Interviewer: The target is an HTH luxR-type domain-containing protein from Eubacteriales.

Target sequence: MSQITFEENYRQVYRDLYRFALYTLGNPQDAEDVVSDAVVDAYQSYGKLRNQEAFRAWIFKILTAKCKRKLKEYVNKTVELEESGLAQEDREWTVEESQDVRDAFFTLSEEERLIISMSVFGGYNSKEIGKSLLIRDTTVRSKLSRAFDKMQKVLEGQKGGAYEAG

Starting minibinder sequence: MFSNMSLEDRIFYLMILIRALKEMDIDDEGKELLEKSEKFLEFVEENEDEVDEEELEEVLEYLEELIKEIKKAKANQ

This is the structural model for those sequences.
Amino acid sequence: MSQITFEENYRQVYRDLYRFALYTLGNPQDAEDVVSDAVVDAYQSYGKLRNQEAFRAWIFKILTAKCKRKLKEYVNKTVELEESGLAQEDREWTVEESQDVRDAFFTLSEEERLIISMSVFGGYNSKEIGKSLLIRDTTVRSKLSRAFDKMQKVLEGQKGGAYEAG
Amino acid sequence: MFSNMSLEDRIFYLMILIRALKEMDIDDEGKELLEKSEKFLEFVEENEDEVDEEELEEVLEYLEELIKEIKKAKANQ
Repeated sequence: MSQITFEENYRQVYRDLYRFALYTLGNPQDAEDVVSDAVVDAYQSYGKLRNQEAFRAWIFKILTAKCKRKLKEYVNKTVELEESGLAQEDREWTVEESQDVRDAFFTLSEEERLIISMSVFGGYNSKEIGKSLLIRDTTVRSKLSRAFDKMQKVLEGQKGGAYEAG
Repeated sequence: MFSNMSLEDRIFYLMILIRALKEMDIDDEGKELLEKSEKFLEFVEENEDEVDEEELEEVLEYLEELIKEIKKAKANQ
């Protein structure tokens, strides 16, 4: 039973949907495309949503699946492009125009980025993330902790060239 | 300073630091800071054009240092 229009629900989450896709994928155009695809799917299925309180989790589940598929495309493209070791064709947004935080975030694995994005943009707790990714909530918490530590080390290295006063 | 980062990336980092603190054993002082930081984040997200960037950078530095001190104290046990 829908007492709120799709458009009203979407307006309350669209920034977080876009941020989720943008930080997970590292490419603004791909993020727009993936969000648009997820919104179309969600709109077409909106009549099946029984509980309005579930809208956020529901649409993020659709978006998560779309992002996972897009990330797999990046892996396939990277394998195709370079054999000299390190991939050079990272997302334009992440590599050449990136800030310290973006650099640190994109050193993380696909799964680590997805878990963080689900937590900070999707509003998922560790149990919900674990259910979505078929891992235990304690594993989610451990992966979050490790991912954060990795980011801090990268940020420390960038700042720690000459100046680590403090 | 985080001044060489875009505003959006600094807000993202704020979200990450707050989330990291939620996973840690923090005392009452840390809990108060976490609550204030969550309210600050709420304000920043609703009022991006009016964000005091100096205050944002100070919050980021303080949270980052608090997390480091908690981890350092835990490692020394």

Designer: All structures and outcomes here are computed predictions, with no binding measured.

Interviewer: The first step changes binder lysine 68 to valine. What happens?

Designer: Computed binding goes down, so the starting design remains the running best. Lys68, on the binder's third helix, forms a salt bridge with target Glu156. Valine is short and uncharged and only grazes target Gln152, so losing the charge pair is a plausible cause.

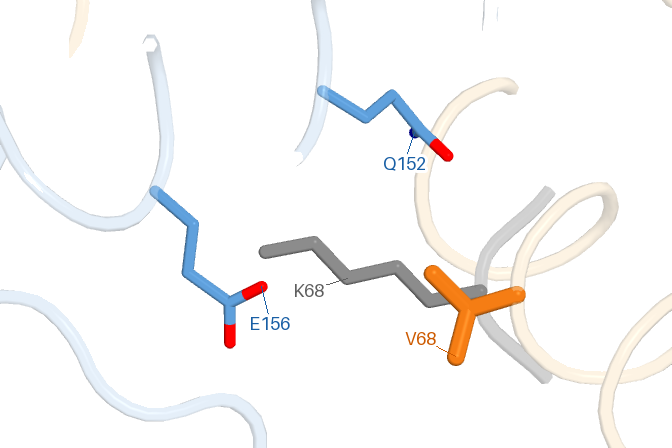
Lysine 68 to valine near target Gln152 and Glu156, with the old side chain gray, the new one orange and target residues blue. The close-ups each come from a single predicted structure, whose polar contacts are dashed; only those that persist from model to model count as bonds in the text.

Interviewer: What about methionine 15 to leucine with arginine 19 to tryptophan, on the binder's first helix?

Designer: The pair ranks lower and is dropped. Leu15 keeps methionine's contact with target Phe121 but trades Val120 for the target's own Arg19. Trp19 retains the hydrogen bond to target Ser119 and adds packing against Leu144, while binder Glu23 loses its salt bridge to target Arg141. Either mutation could be responsible.

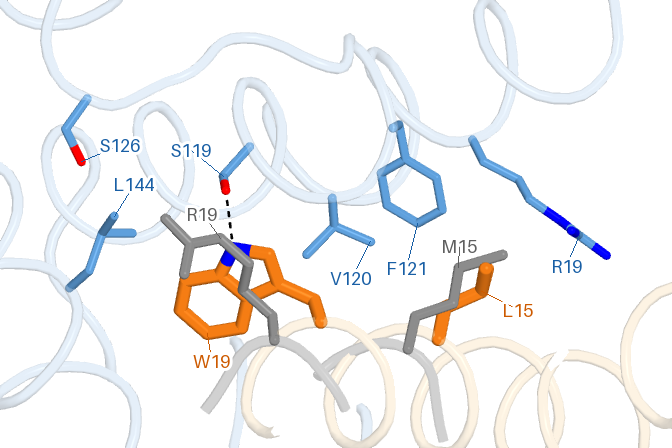
Methionine 15 to leucine and arginine 19 to tryptophan, with target Arg19, Ser119, Val120, Phe121 and Leu144.

Interviewer: And methionine 5 to leucine with glutamate 48 to glutamine, both in binder loops?

Designer: Predicted binding is sharply reduced, and neither is kept. Met5 rests against target Val101, and Glu48 pairs with target Arg15 and Arg19. The mutations introduce a branched side chain and remove a charge, but the model cannot place this variant reliably, so the cause stays unclear.

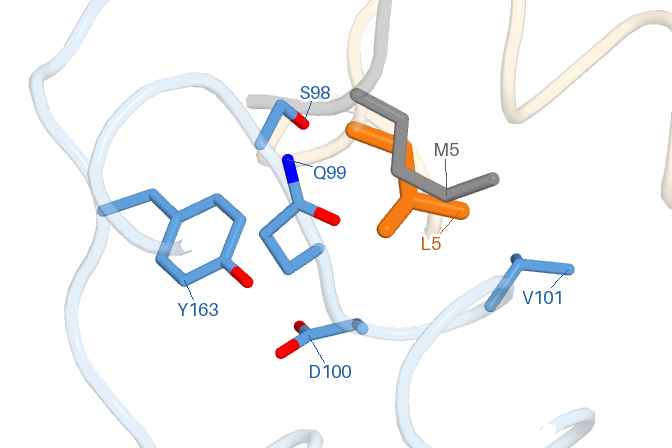
Methionine 5 to leucine, with target Ser98, Gln99, Asp100 and Val101.

Interviewer: How does binder methionine 5 to phenylalanine fare alone?

Designer: It ranks lower, so methionine stays. The ring touches target Gln99 and Asp100 as well as Val101. A rigid aromatic group may suit this largely polar stretch less well than flexible methionine, though the contacts show no obvious defect.

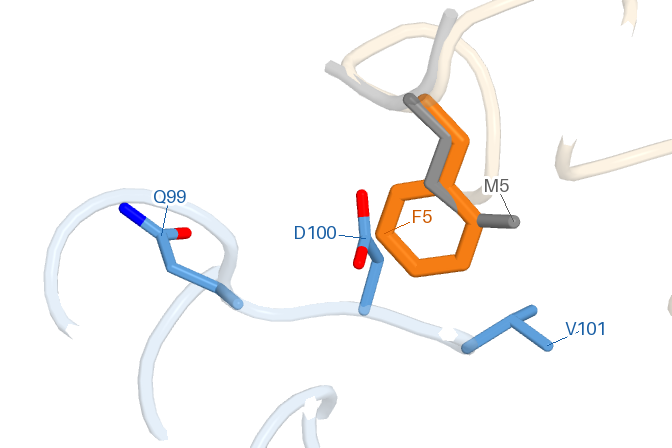
Methionine 5 to phenylalanine beside target Gln99, Asp100 and Val101.

Interviewer: The next step is binder glutamate 48 to arginine. What does that do?

Designer: Computed binding goes up, making this the running best. The local chemistry doesn't explain it: salt bridges to target Arg15 and Arg19 give way to a positive charge near both, with some packing against Arg15. Elsewhere, binder Glu8 now pairs with target Arg19, and binder Tyr13 hydrogen-bonds to target Gln152 in place of binder Lys71. The benefit may come from that wider rearrangement.

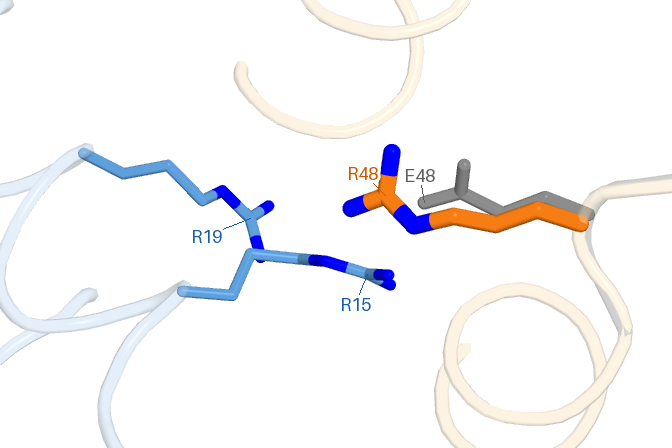
Glutamate 48 to arginine beside target Arg15 and Arg19.

Interviewer: With Arg48 carried forward, what about binder phenylalanine 12 to tyrosine?

Designer: That variant is far less likely to bind, by the model, and is set aside. Phe12, on the first helix, nestles among target Tyr23, Phe105, Val120 and Phe121. The tyrosine version has no dependable placement, but burying a hydroxyl in such a hydrophobic patch would probably be costly.

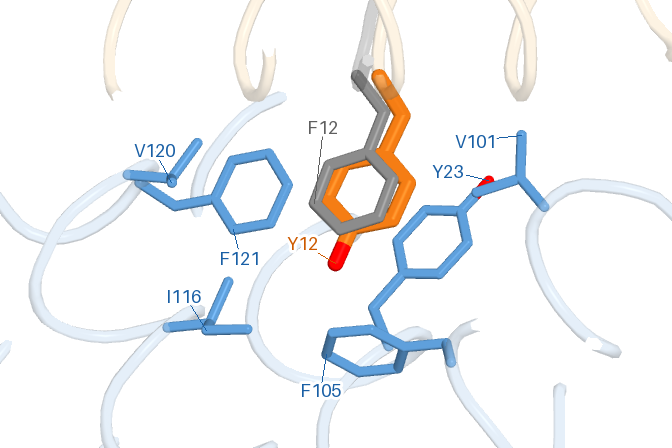
Phenylalanine 12 to tyrosine among target Tyr23, Phe105, Val120 and Phe121.

Interviewer: What comes of methionine 1 to tryptophan, at the binder's tip?

Designer: It ranks far lower, so Met1 stays. Methionine only brushes target Lys159, whereas tryptophan lies against target Leu155. Meanwhile, binder Tyr13 loses its hydrogen bond to target Gln152, and binder Lys68 its salt bridge to target Glu156. Accommodating the bulky ring may disturb the contacts along this target helix.

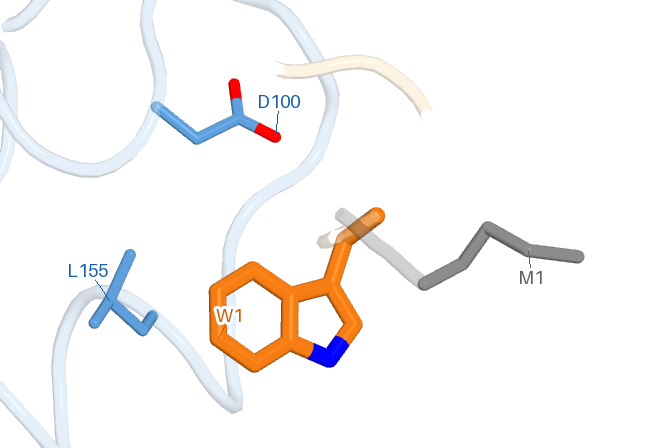
Methionine 1 to tryptophan, with target Asp100 and Leu155.

Interviewer: And tyrosine 13 to threonine with methionine 15 to glutamate, on the binder's first helix?

Designer: Together they are expected to reduce affinity greatly, and both are discarded. Tyr13 contacts target Val101, Leu155 and Gln152, while Met15 covers target Val120 and Phe121. No trustworthy complex emerges for the variant. Threonine may be too small to replace the ring, and glutamate would bring charge to a nonpolar surface, but their effects can't be separated.

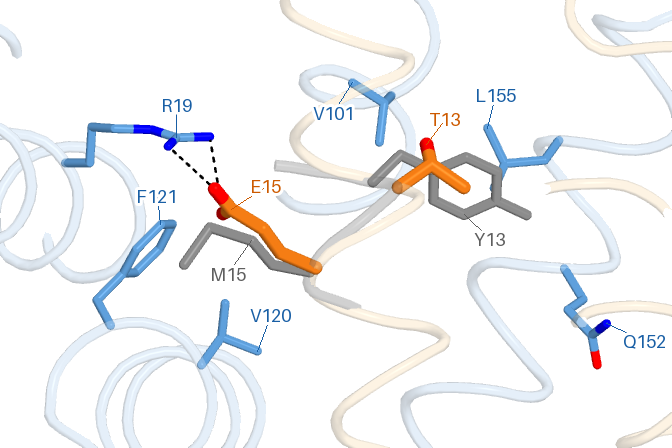
Tyrosine 13 to threonine and methionine 15 to glutamate, with target Val101, Val120, Phe121, Gln152 and Leu155.

Interviewer: What does binder phenylalanine 12 to tryptophan give?

Designer: Computed binding falls steeply, and Phe12 is retained. Again the model is unsure where the binder sits. Tyrosine and tryptophan are both larger than phenylalanine and both carry a polar group, which suggests that the pocket around target Phe105 and Phe121 prefers a compact, wholly nonpolar ring.

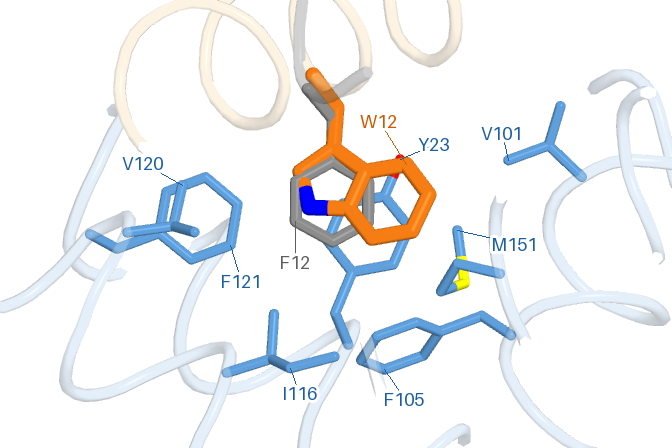
Phenylalanine 12 to tryptophan among target Tyr23, Phe105, Val120 and Phe121.

Interviewer: This step combines binder arginine 48 to glutamate with glutamate 64 to serine. How does it compare?

Designer: It ranks lower than the running best, which stands. Glu48 recovers its salt bridges to target Arg15 and Arg19. On the third helix, Ser64 gives up glutamate's pairing with target Lys159 and hardly reaches Gln152. The result agrees with the earlier preference for Arg48, although the serine may contribute too.

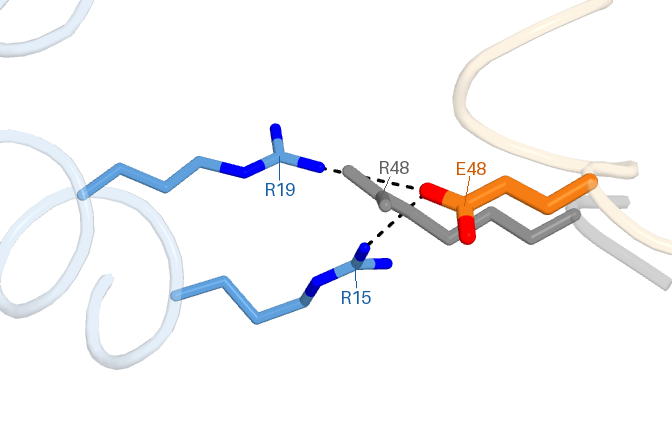
Arginine 48 to glutamate beside target Arg15 and Arg19.

Interviewer: What about binder asparagine 4 to lysine with lysine 68 to asparagine?

Designer: Predicted binding is reduced, so the pair is left behind. In the opening loop, Lys4 keeps little of asparagine's contact with target Ser98. Asn68 exchanges the salt bridge with target Glu156 for a hydrogen bond to Gln152, which loses its bond to binder Tyr13. The drop can't be assigned to one mutation.

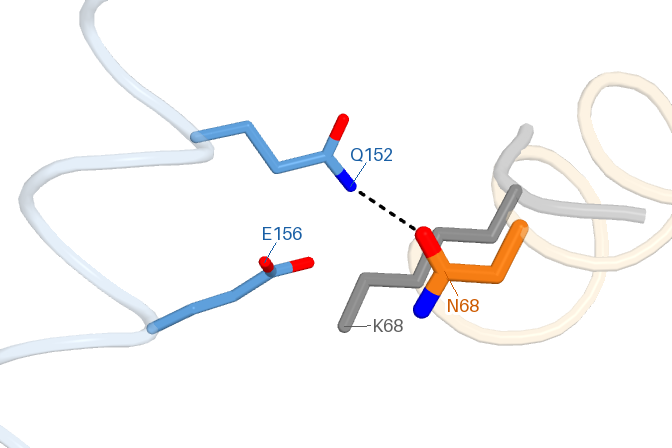
Lysine 68 to asparagine near target Gln152 and Glu156.

Interviewer: And binder glutamate 8 to aspartate with phenylalanine 40 to tyrosine?

Designer: Predicted binding is essentially unchanged, and the running best stays. On the first helix, the shorter Asp8 loses the salt bridge to target Arg19. Position 40, on the second helix, makes no consistent target contact with either ring. That salt bridge seems dispensable, unless the tyrosine compensates indirectly.

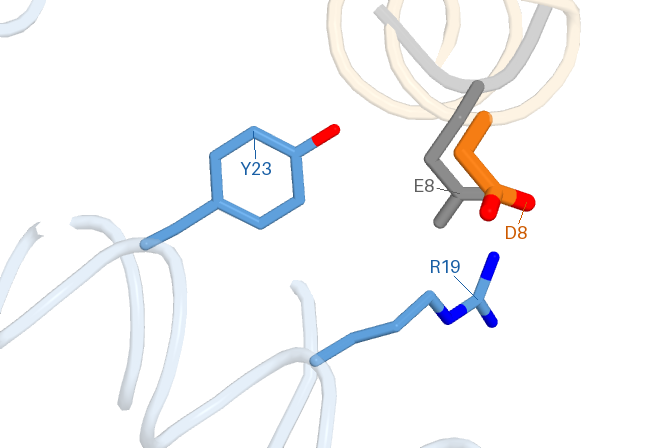
Glutamate 8 to aspartate near target Arg19 and Tyr23.

Interviewer: Suppose binder glutamate 8 to aspartate comes with arginine 19 to tyrosine?

Designer: Then computed binding goes down, and neither is adopted. Asp8 again lacks the salt bridge. Tyr19 still hydrogen-bonds to target Ser119 but shifts its packing from Val120 to Leu144. Because the previous step tolerates aspartate, suspicion falls on tyrosine. Arginine's flexible, charged side chain may fit here better than a ring.

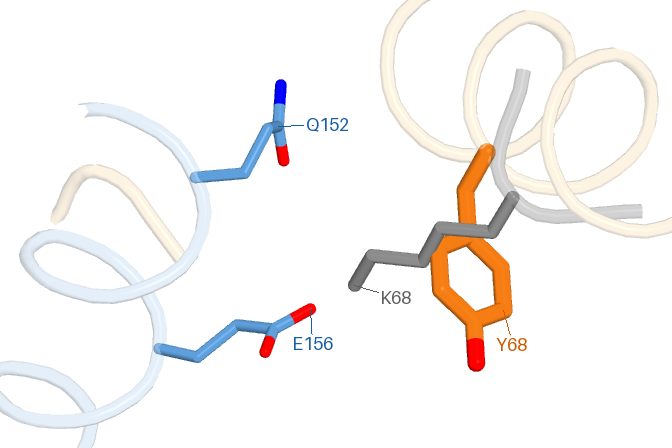
Lysine 68 to tyrosine near target Gln152 and Glu156.

Interviewer: What happens with leucine 17 to methionine and alanine 20 to valine, on the binder's first helix?

Designer: Predicted binding is greatly improved, and both join the running best. Leu17 only skims target Gln152, whereas Met17 settles against target Phe148. Val20 keeps alanine's contact with Phe148 and extends to Leu144. Fuller coverage of this hydrophobic patch probably helps, though neither mutation is isolated. Binder Asp9 also trades its hydrogen bond to target Tyr23 for bonds to the backbone of Asp100 and Val101. The binder's Glu8 salt bridge and Tyr13 hydrogen bond disappear, so neither seems essential.

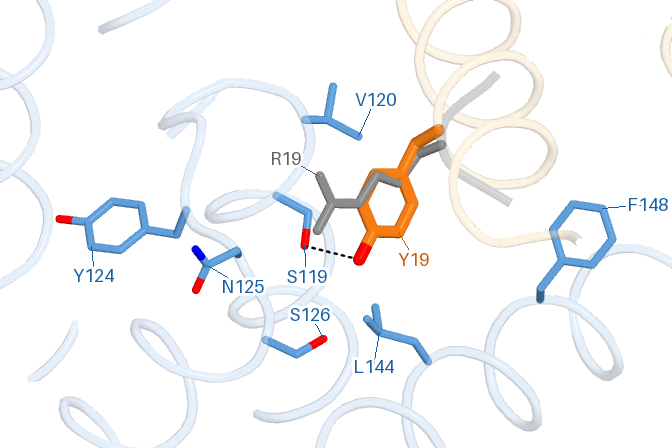
Arginine 19 to tyrosine, with target Ser119, Val120 and Leu144.



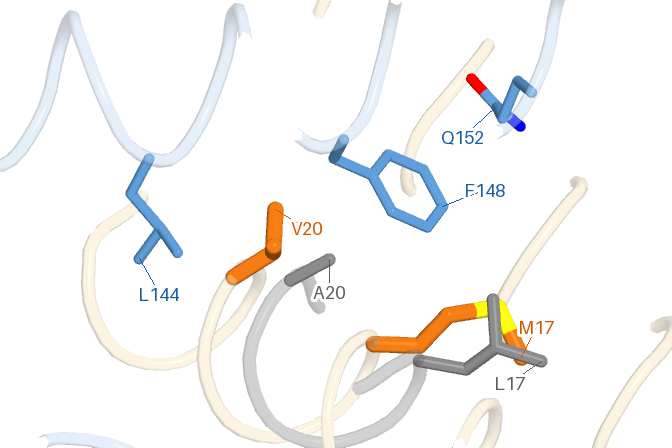
Leucine 17 to methionine and alanine 20 to valine, with target Leu144, Phe148 and Gln152.

Interviewer: On that background, what about binder asparagine 4 to lysine with methionine 5 to phenylalanine?

Designer: The design ranks about level, so neither is taken up. Asn4 has no lasting target contact, and Lys4 only just reaches target Gln158 and Lys159. Phe5 adds target Gln99 and Leu155 to methionine's contacts with Asp100 and Val101. Once more, broader contact at position 5 brings no computed gain.

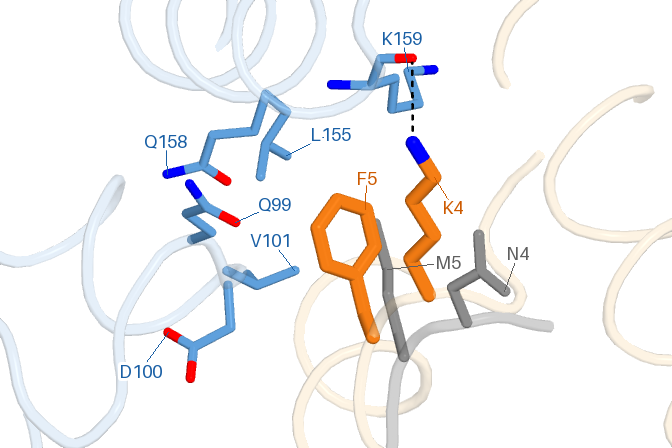
Asparagine 4 to lysine and methionine 5 to phenylalanine, with target Gln99, Asp100, Val101, Leu155, Gln158 and Lys159.

Interviewer: And lysine 68 to asparagine with lysine 74 to glutamate, on the binder's third helix?

Designer: This pair is expected to enhance affinity and becomes the running best. Asn68 replaces the salt bridge to target Glu156 with a hydrogen bond to Gln152, while position 74 has no stable target contact before or after. Asn68 also appears in an earlier, lower-ranked variant, but here it has no hydrogen bond from binder Tyr13 to displace. That context may matter, as may the charge reversal at 74.

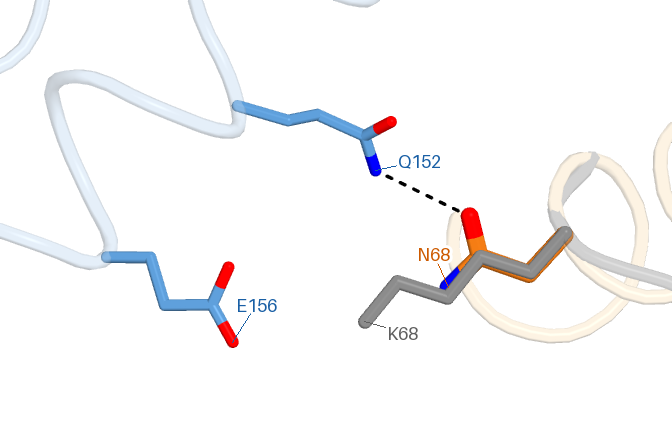
Lysine 68 to asparagine beside target Gln152 and Glu156.

Interviewer: Which design is best overall?

Designer: That one, which ranks far higher than the start and has a confidently predicted interface. It carries Met17, Val20, Arg48, Asn68 and Glu74.

Final sequence: MFSNMSLEDRIFYLMIMIRVLKEMDIDDEGKELLEKSEKFLEFVEENRDEVDEEELEEVLEYLEELINEIKKAEANQ

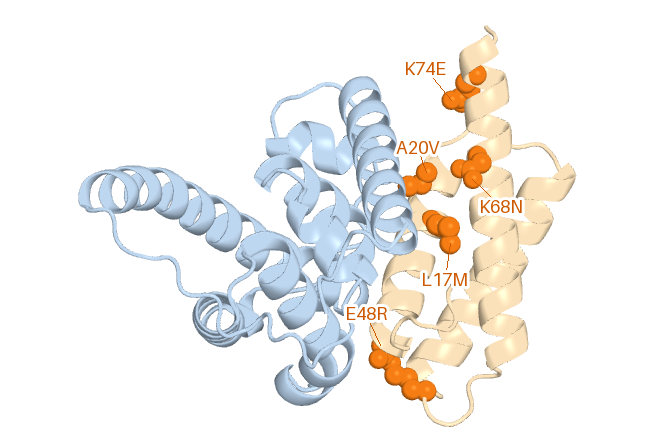
The final complex, with the target pale blue, the binder pale orange and side chains that differ from the start as orange spheres.

Interviewer: So what does this target want from a binder?

Designer: The predictions favor a closely fitted hydrophobic face on the first helix. That means phenylalanine at 12 against target Tyr23, Phe105 and Phe121, with binder Tyr13, Met15 and Ile16 alongside, and Met17 with Val20 covering target Phe148 and Leu144.

Around that face, they favor polar partners: binder Asp9 for the backbone of target Asp100 and Val101, binder Arg19 for target Ser119, and, in the final context, binder Asn68 for target Gln152. Arginine is preferred over glutamate at 48 despite the nearby positive charges, for reasons that remain uncertain.

They argue against larger, more polar rings at binder position 12, tryptophan at 1 and valine at 68, and they give phenylalanine at 5 no advantage. Paired mutations also caution, less firmly, against acidic residues at 15 or 17, a small residue at 13 and aromatic rings at 19.